# Side chains at the interface between a minibinder and ribonuclease P protein

The starting design is a 63-residue minibinder with two helices and a trailing loop. It lies against the ribonuclease P protein component of Sodaliphilus pleomorphus, with helix 1 along a lysine-rich loop and helix 2 across a β-sheet and a neighboring helix. The structures here are computed, and the outcomes are likewise computational predictions, not measured changes in binding.

Target sequence: MENNRLYKREKLCSRTAIARTFDCGHSLMAYPLRAVYHMGPSRPEAPARFMITIPKKKIHTAVQRVALRRRTREAYRLNRQLLLPALEAAGRSLDVAFIYLAKDEVAPYAVIEEKMRDILTRIAQATHD

Starting design: SEEEREEYRERLLDELEDEIDRLEEEIEEGGSEELEEELDRVVRAYLKVKFLPGDDYEDLFEV

Backbone model:
């Protein structure tokens, strides 16, 4: 049964994995999103793990940050199929952090989804390089 | 103390966010490879401070 649910194991929350991603990972920009990602060995139980952050000085109200976080998570959830087959075919796993960088601008879902798709496609292409 | 570390961490995050904003403005006005690399370093430092609380942050800032 195929589903689009995000399981707890897909959350990037390990202290060691986070440090490795930020120290050794690659960066991509698709304004208003920036991604920092690290590829590792195959991890069938969690091929990809992610985290999302909305800096306070970019978006100053908590309500707007919650909304943007939910939009970004939803865009990832609905579009990760652009990435997951490539990870499987390459025998790799991914840890990725998404950072929202549009100052004082609450991007609509359609914009976030467009840029999420761009990022995921570019990461998928990087599995072959 | 833990309270002093948390207060320092909060001030550091504020400074890093300001630095990100400054670098983004400079890049928009006329970017360079050096500015892009500096922005990448500052973004990564911001992420480490934000998501790895309780770490020693001395290694993030070479003086």
């Amino acid at each position: 049964m195929e589903n689009n649910r995000l399981y707890k194991r897909e959350k990037l929350c390990s202290r060691t994995a986070i440090a490795r991603t930020f120290d050794c990972g690659h960066s991509l920009m698709a304004y208003p999103l920036r991604a920092v990602y690290h590829m590792g060995p195959s991890r069938p139980e969690a091929p990809a793990r992610f985290m999302i952050t909305i800096p306070k000085k970019k978006i100053h109200t908590a309500v707007q940050r919650v909304a943007l976080r939910r939009r970004t998570r939803e865009a990832y959830r609905l579009n990760r199929q652009l990435l997951l087959p490539a990870l499987e075919a390459a025998g790799r796993s991914l840890d990725v952090a998404f950072i929202y960088l549009a100052k004082d601008e609450v991007a609509p879902y359609a914009v976030i989804e467009e840029k999420m798709r761009d990022i995921l496609t570019r990461i998928a292409q990087a599995t072959h390089d | 103390s833990e309270e002093e570390r948390e207060e320092y961490r909060e001030r550091l995050l504020d400074e890093l966010e300001d630095e990100i904003d400054r670098l983004e403005e400079e890049i928009e006005e006329g970017g360079s490879e050096e500015l892009e690399e500096e922005l990448d370093r500052v973004v990564r430092a911001y992420l480490k401070v934000k998501f790895l609380p309780g770490d020693d942050y001395e290694d993030l800032f070479e003086v």

On helix 1, the binder's D14, D18, D21 and E24 form salt bridges among target lysines K57, K58 and K103. On helix 2, D40 pairs with the target's R34, R44 hydrogen-bonds to its S27 and the backbone of F22 and G25, and L47 and F51 meet a nonpolar patch around its F22.

Each variant is compared with the template, the best design up to that point. Replacements always refer to the binder.

## Contacts along the two helices

The first variant, R44Q with Y46F, is strongly disfavored by the calculation. In the template, R44 supplies hydrogen bonds and Y46 rests against the target's P55. Glutamine shortens and neutralizes the first side chain, while phenylalanine removes the hydroxyl from the second. The variant cannot be placed reliably on the target, and the two effects cannot be separated.

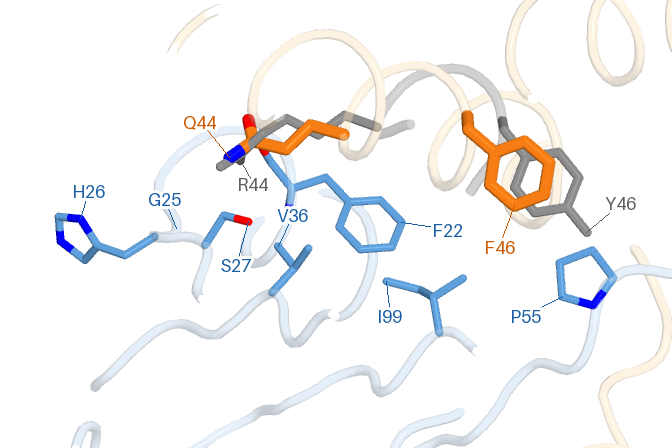
R44Q and Y46F near target F22, G25, S27 and P55, with old side chains in gray, new ones in orange and target residues in blue. These views use one predicted model apiece and draw its polar contacts as dashes; the text follows the consensus of the predictions, so the two can differ.

With E24M and L47M, the modelled interaction gets stronger. Position 24 exchanges its salt bridge to the target's K58 for contact with Y31 and L101. M47 keeps leucine's partners, target F22 and I99, and also reaches T53. Flexible, nonpolar methionine plausibly fits both surfaces well enough to offset lost contacts, including the salt bridge from binder D14. Neither replacement is isolated, and both enter the template.

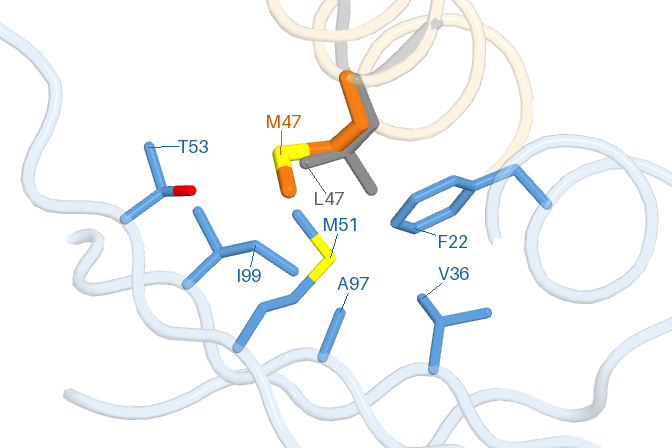
L47M among target F22, V36, M51, T53, A97 and I99.

The calculation favors the combination of E17V, L60D and F61T. On helix 1, E17 hydrogen-bonds to the backbone of target K56 and K57. Valine gives this up but stays against P55 and K57 and adds K58, perhaps because proline and the carbon chains of lysines offer a nonpolar surface. Loop positions 60 and 61 have no lasting target contact before or after, although an indirect contribution remains possible. All three replacements are carried forward.

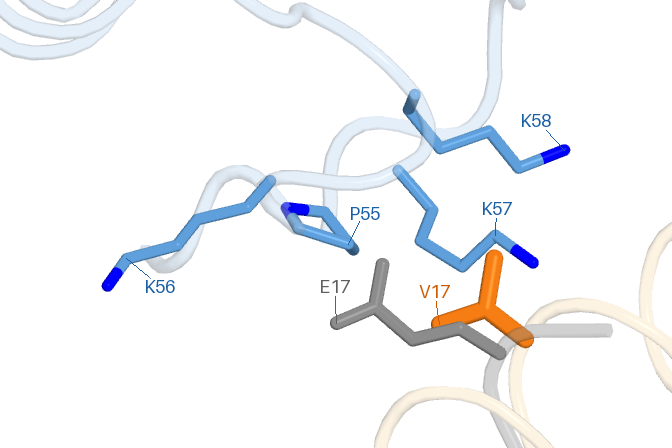
E17V beside target P55, K56, K57 and K58.

R44Y, K50L and T61E together weaken the modelled interaction. Tyrosine lies against target I18, A19 and F22 without arginine's hydrogen bonds, and the binder shifts, losing the salt bridge from its D21 to the target's K103. Position 50 only grazes target T53 with either side chain, and E61 just reaches R69. Position 44 is the likeliest cause, but the variant does not isolate it.

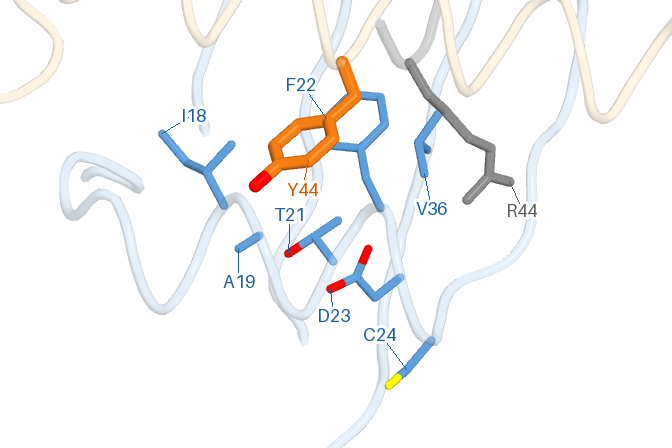
R44Y near target I18, A19, F22 and D23.

D21W, on helix 1, is heavily disfavored by the calculation. Aspartate here forms salt bridges with target K58 and K103, whereas tryptophan only leans against them and A102. The binder's V17, Y46 and M47 also lose contacts. A small anion appears to serve this pair of lysines much better than a large neutral ring.

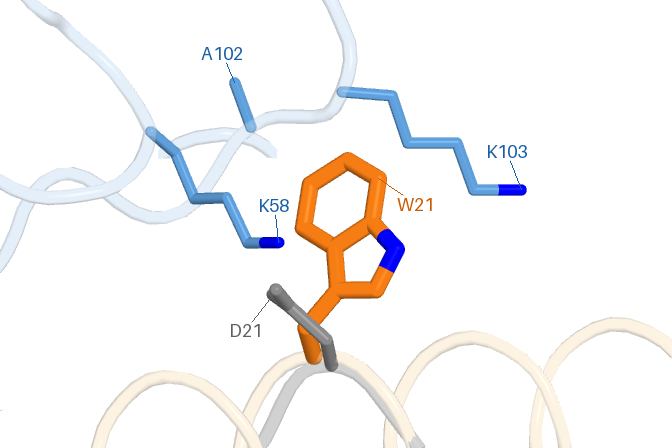
D21W beside target K58, A102 and K103.

L39F strengthens the modelled interaction and joins the template. Leucine at this helix 2 position touches the target's R34, and phenylalanine extends the contact to M29. A flat ring is a good partner for both arginine and methionine, which may explain the gain. Farther along the helix, R44 now touches target V36, F51 regains F22, and M47 gains F98 while leaving T53.

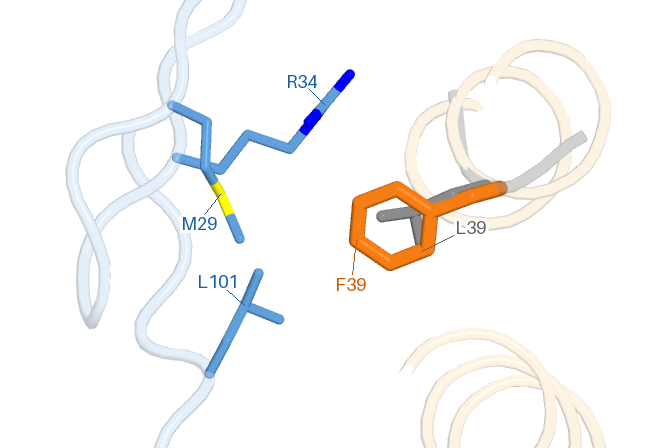
L39F near target M29, R34 and L101.

## The nonpolar patch and its borders

The modelled interaction becomes far weaker with V17T, M47N and F51Y, and no dependable binding arrangement emerges. In the template, V17 lies on the lysine-rich loop, M47 touches target F22, V36, A97, F98 and I99, and F51 touches I18, F22, M51 and T53. Every replacement adds a polar group at a nonpolar contact. The cost of burying such groups is a reasonable explanation, though individual shares are unknown.

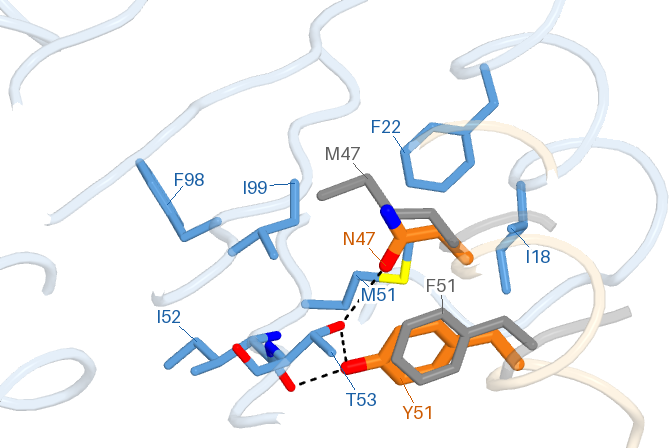
F51Y and M47N near target I18, F22, M51, T53 and I99.

The pair M47Y and K48Y is also strongly disfavored by the calculation. Y47 touches target F22 and M51 and hydrogen-bonds to the F98 backbone, but loses methionine's contacts with V36, A97 and I99. Y48 turns a salt bridge with target D23 into a hydrogen bond. The binder shifts, and its R44 parts from the target's G25, suggesting that the two rigid rings do not fit the template's arrangement.

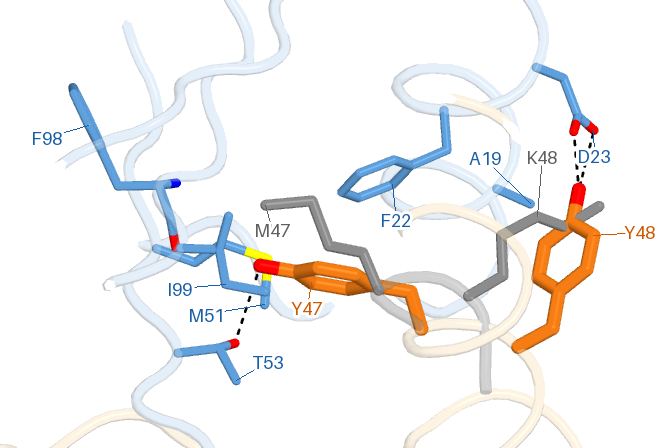
M47Y and K48Y near target A19, F22, D23, M51, F98 and I99.

## The binder's tail and the lysine-rich loop

E7A, Y57G and E62D leave the modelled interaction essentially unchanged, so the template stays. Position 7 lies early in helix 1 and the others in the tail. None maintains a target contact with either side chain, consistent with the lack of effect.

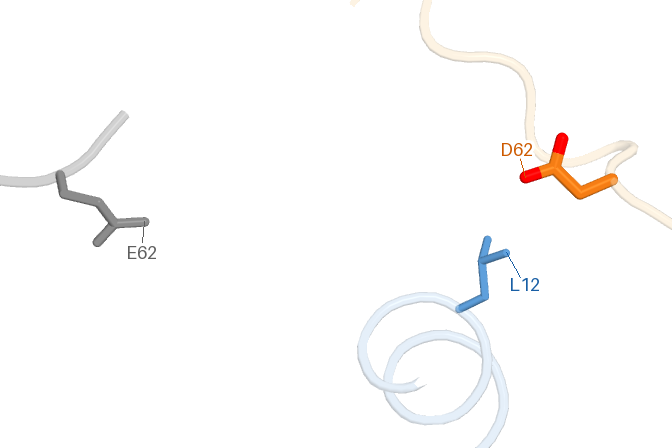
E62D and target L12, with the old binder laid onto the new pose.

The calculation is similarly indifferent to E10R. Glutamate on helix 1 forms a salt bridge with the target's K56, while arginine finds no stable partner. This peripheral ion pair seems to contribute little, perhaps because water competes for it.

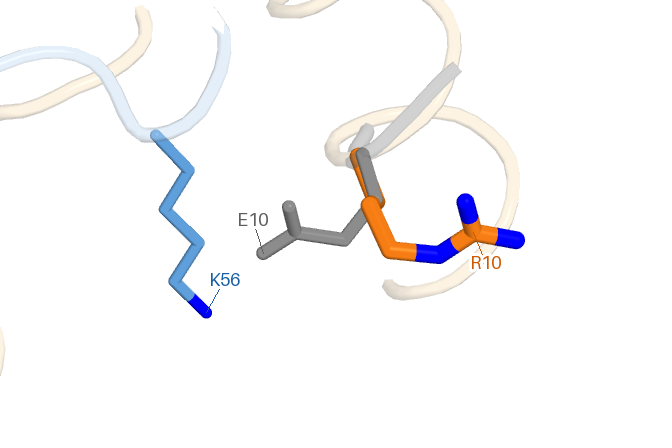
E10R near target K56.

Taken alone, E62D makes no appreciable difference to predicted binding. The glutamate has no settled contact, and the shorter aspartate merely brushes target I54 and R69. The replacement is not kept.

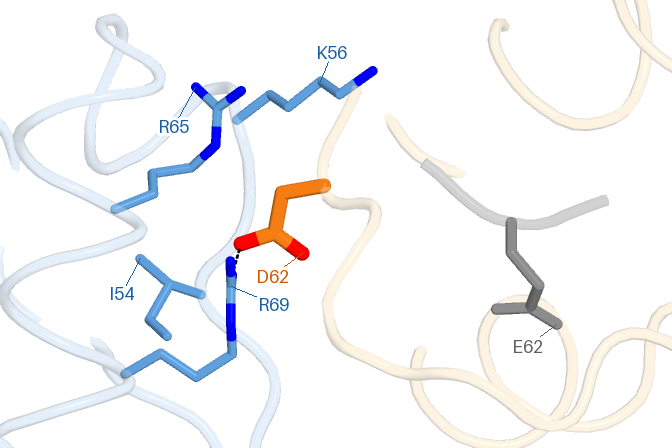
E62D near target I54, K56, R65 and R69.

With D14S, the modelled interaction again holds level. Aspartate rests against the target's K57, and serine hydrogen-bonds to it instead. Charge appears dispensable at this helix 1 position, possibly because the binder's D18 already pairs with that lysine. The template retains D14.

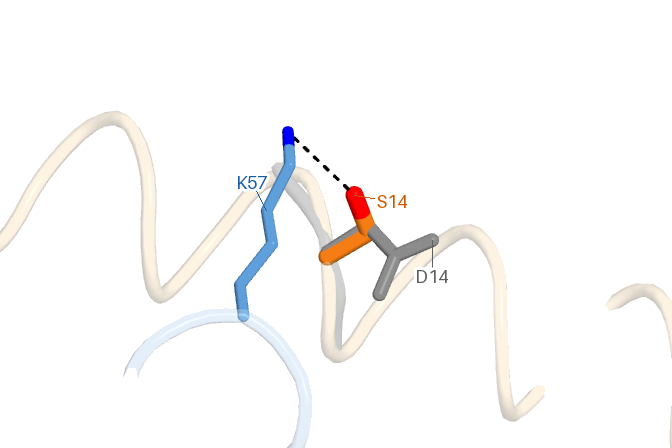
D14S beside target K57.

## Helix 2 and its neighbors

Combining F39Y with P53I makes the modelled interaction much weaker. Tyrosine keeps phenylalanine's partners, target M29 and R34, while loop position 53 loses a glancing contact with R15. Elsewhere, binder M24 separates from target L101, M47 from F98 and F51 from F22. The added hydroxyl may disturb how the helices sit, but removing proline could also alter the loop.

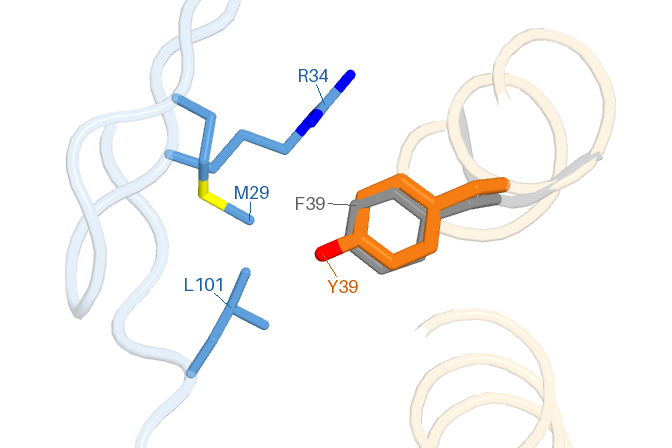
F39Y near target M29, R34 and L101.

The calculation strongly disfavors M24F with R44E, and yields no trustworthy placement of the binder. Phenylalanine puts a rigid ring where methionine meets target Y31 and L101. Glutamate cannot donate arginine's hydrogen bonds to the backbone carbonyls of target F22 and G25, and brings negative charge near D23. Position 44 is a plausible culprit, though M24F may contribute.

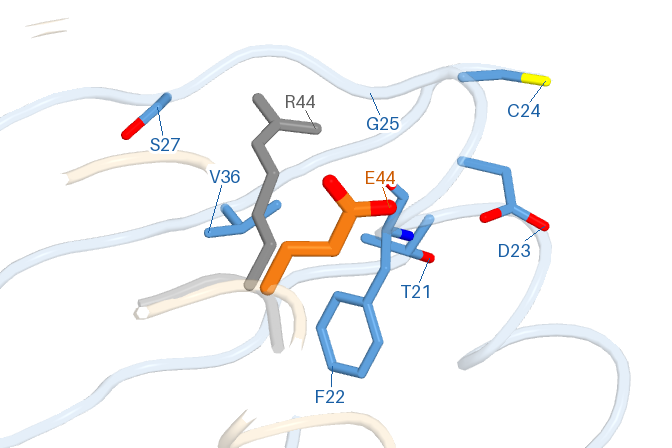
R44E near target F22, D23, G25, S27 and V36.

R44Y on its own greatly weakens the modelled interaction. Tyrosine touches target F22 and V36 and keeps a hydrogen bond to the G25 backbone, but those to F22 and S27 disappear. The salt bridge from binder D21 to target K103 breaks as well. Arginine's long reach and multiple donors seem necessary at the end of this target helix, a reading that also fits the variants carrying glutamine and glutamate.

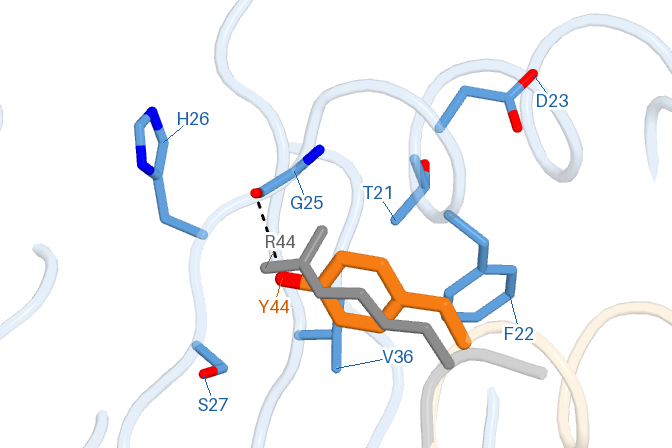
R44Y near target F22, G25, S27 and V36.

Y46H, P53M and G54P are together neutral in the calculation and are not adopted. Histidine preserves tyrosine's contacts with target P55 and I99, suggesting that a smaller ring can suffice. In the binder's loop, the faint contact with target R15 simply passes from position 53 to 54.

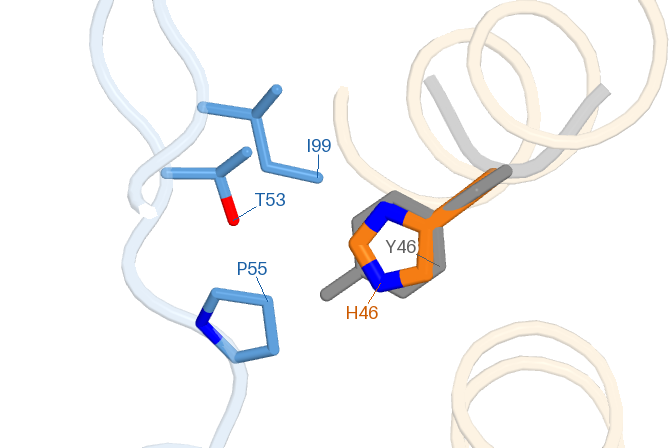
Y46H beside target T53, P55 and I99.

With D14E and F39Y, the modelled interaction weakens sharply. E14 still lies against target K57 and Y39 against M29 and R34, so the local contacts do not explain the result. As in the other F39Y variant, binder M24 loses target L101 and M47 loses F98. That recurrence casts suspicion on the hydroxyl, although F39Y is never tested alone.

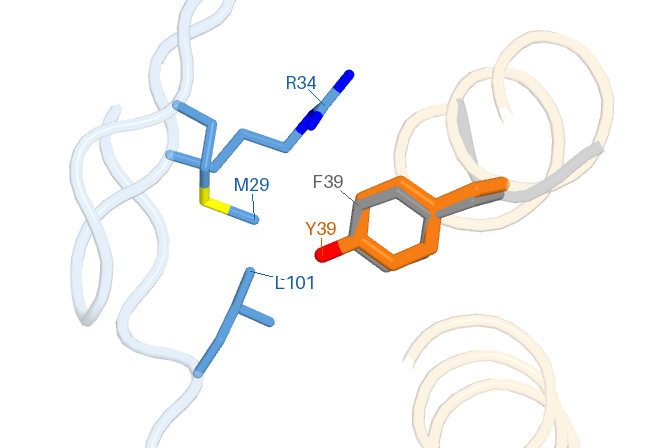
F39Y alongside target M29, R34 and L101.

## What the target asks of a binder

The best design carries E17V, E24M, L39F, L47M, L60D and F61T. Its predicted binding is far stronger than that of the starting design, and its interface is modelled with confidence.

Final design: SEEEREEYRERLLDELVDEIDRLMEEIEEGGSEELEEEFDRVVRAYMKVKFLPGDDYEDDTEV

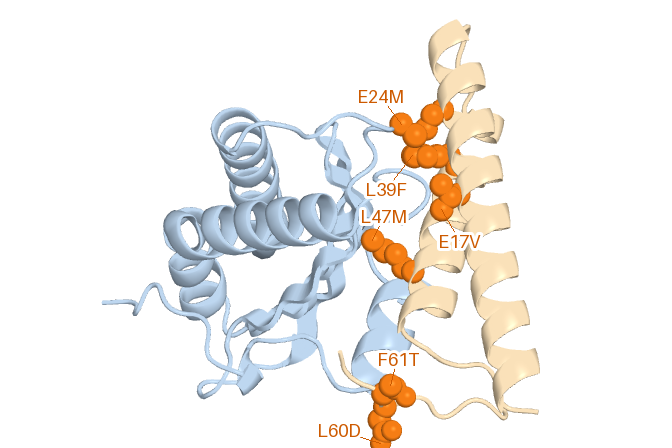
The whole final complex, with the target in pale blue, the binder in pale orange and side chains that differ from the start as orange spheres.

The predictions favor a nonpolar center, with binder M47 and F51 covering the patch around target F22, M51 and I99. Phenylalanine at 39 extends coverage to target M29 and R34. Methionine at 24, facing Y31 and L101, and valine at 17, on the lysine-rich loop, are favored as parts of combined changes.

The clearest polar preferences are arginine at 44, for the target's F22 and G25 backbone and S27, and aspartate at 21, for K58 and K103. Binder D18, D40 and K48 add salt bridges to target K57, R34 and D23, though their separate value is untested. Positions 7, 10, 57 and 62 tolerate the replacements tried, as do position 14 with serine and position 46 with histidine.

The predictions argue against replacing R44 or putting a bulky neutral ring at 21. On less direct evidence, they also discourage polar groups at 47 and 51, paired tyrosines at 47 and 48, and a hydroxyl on the ring at 39.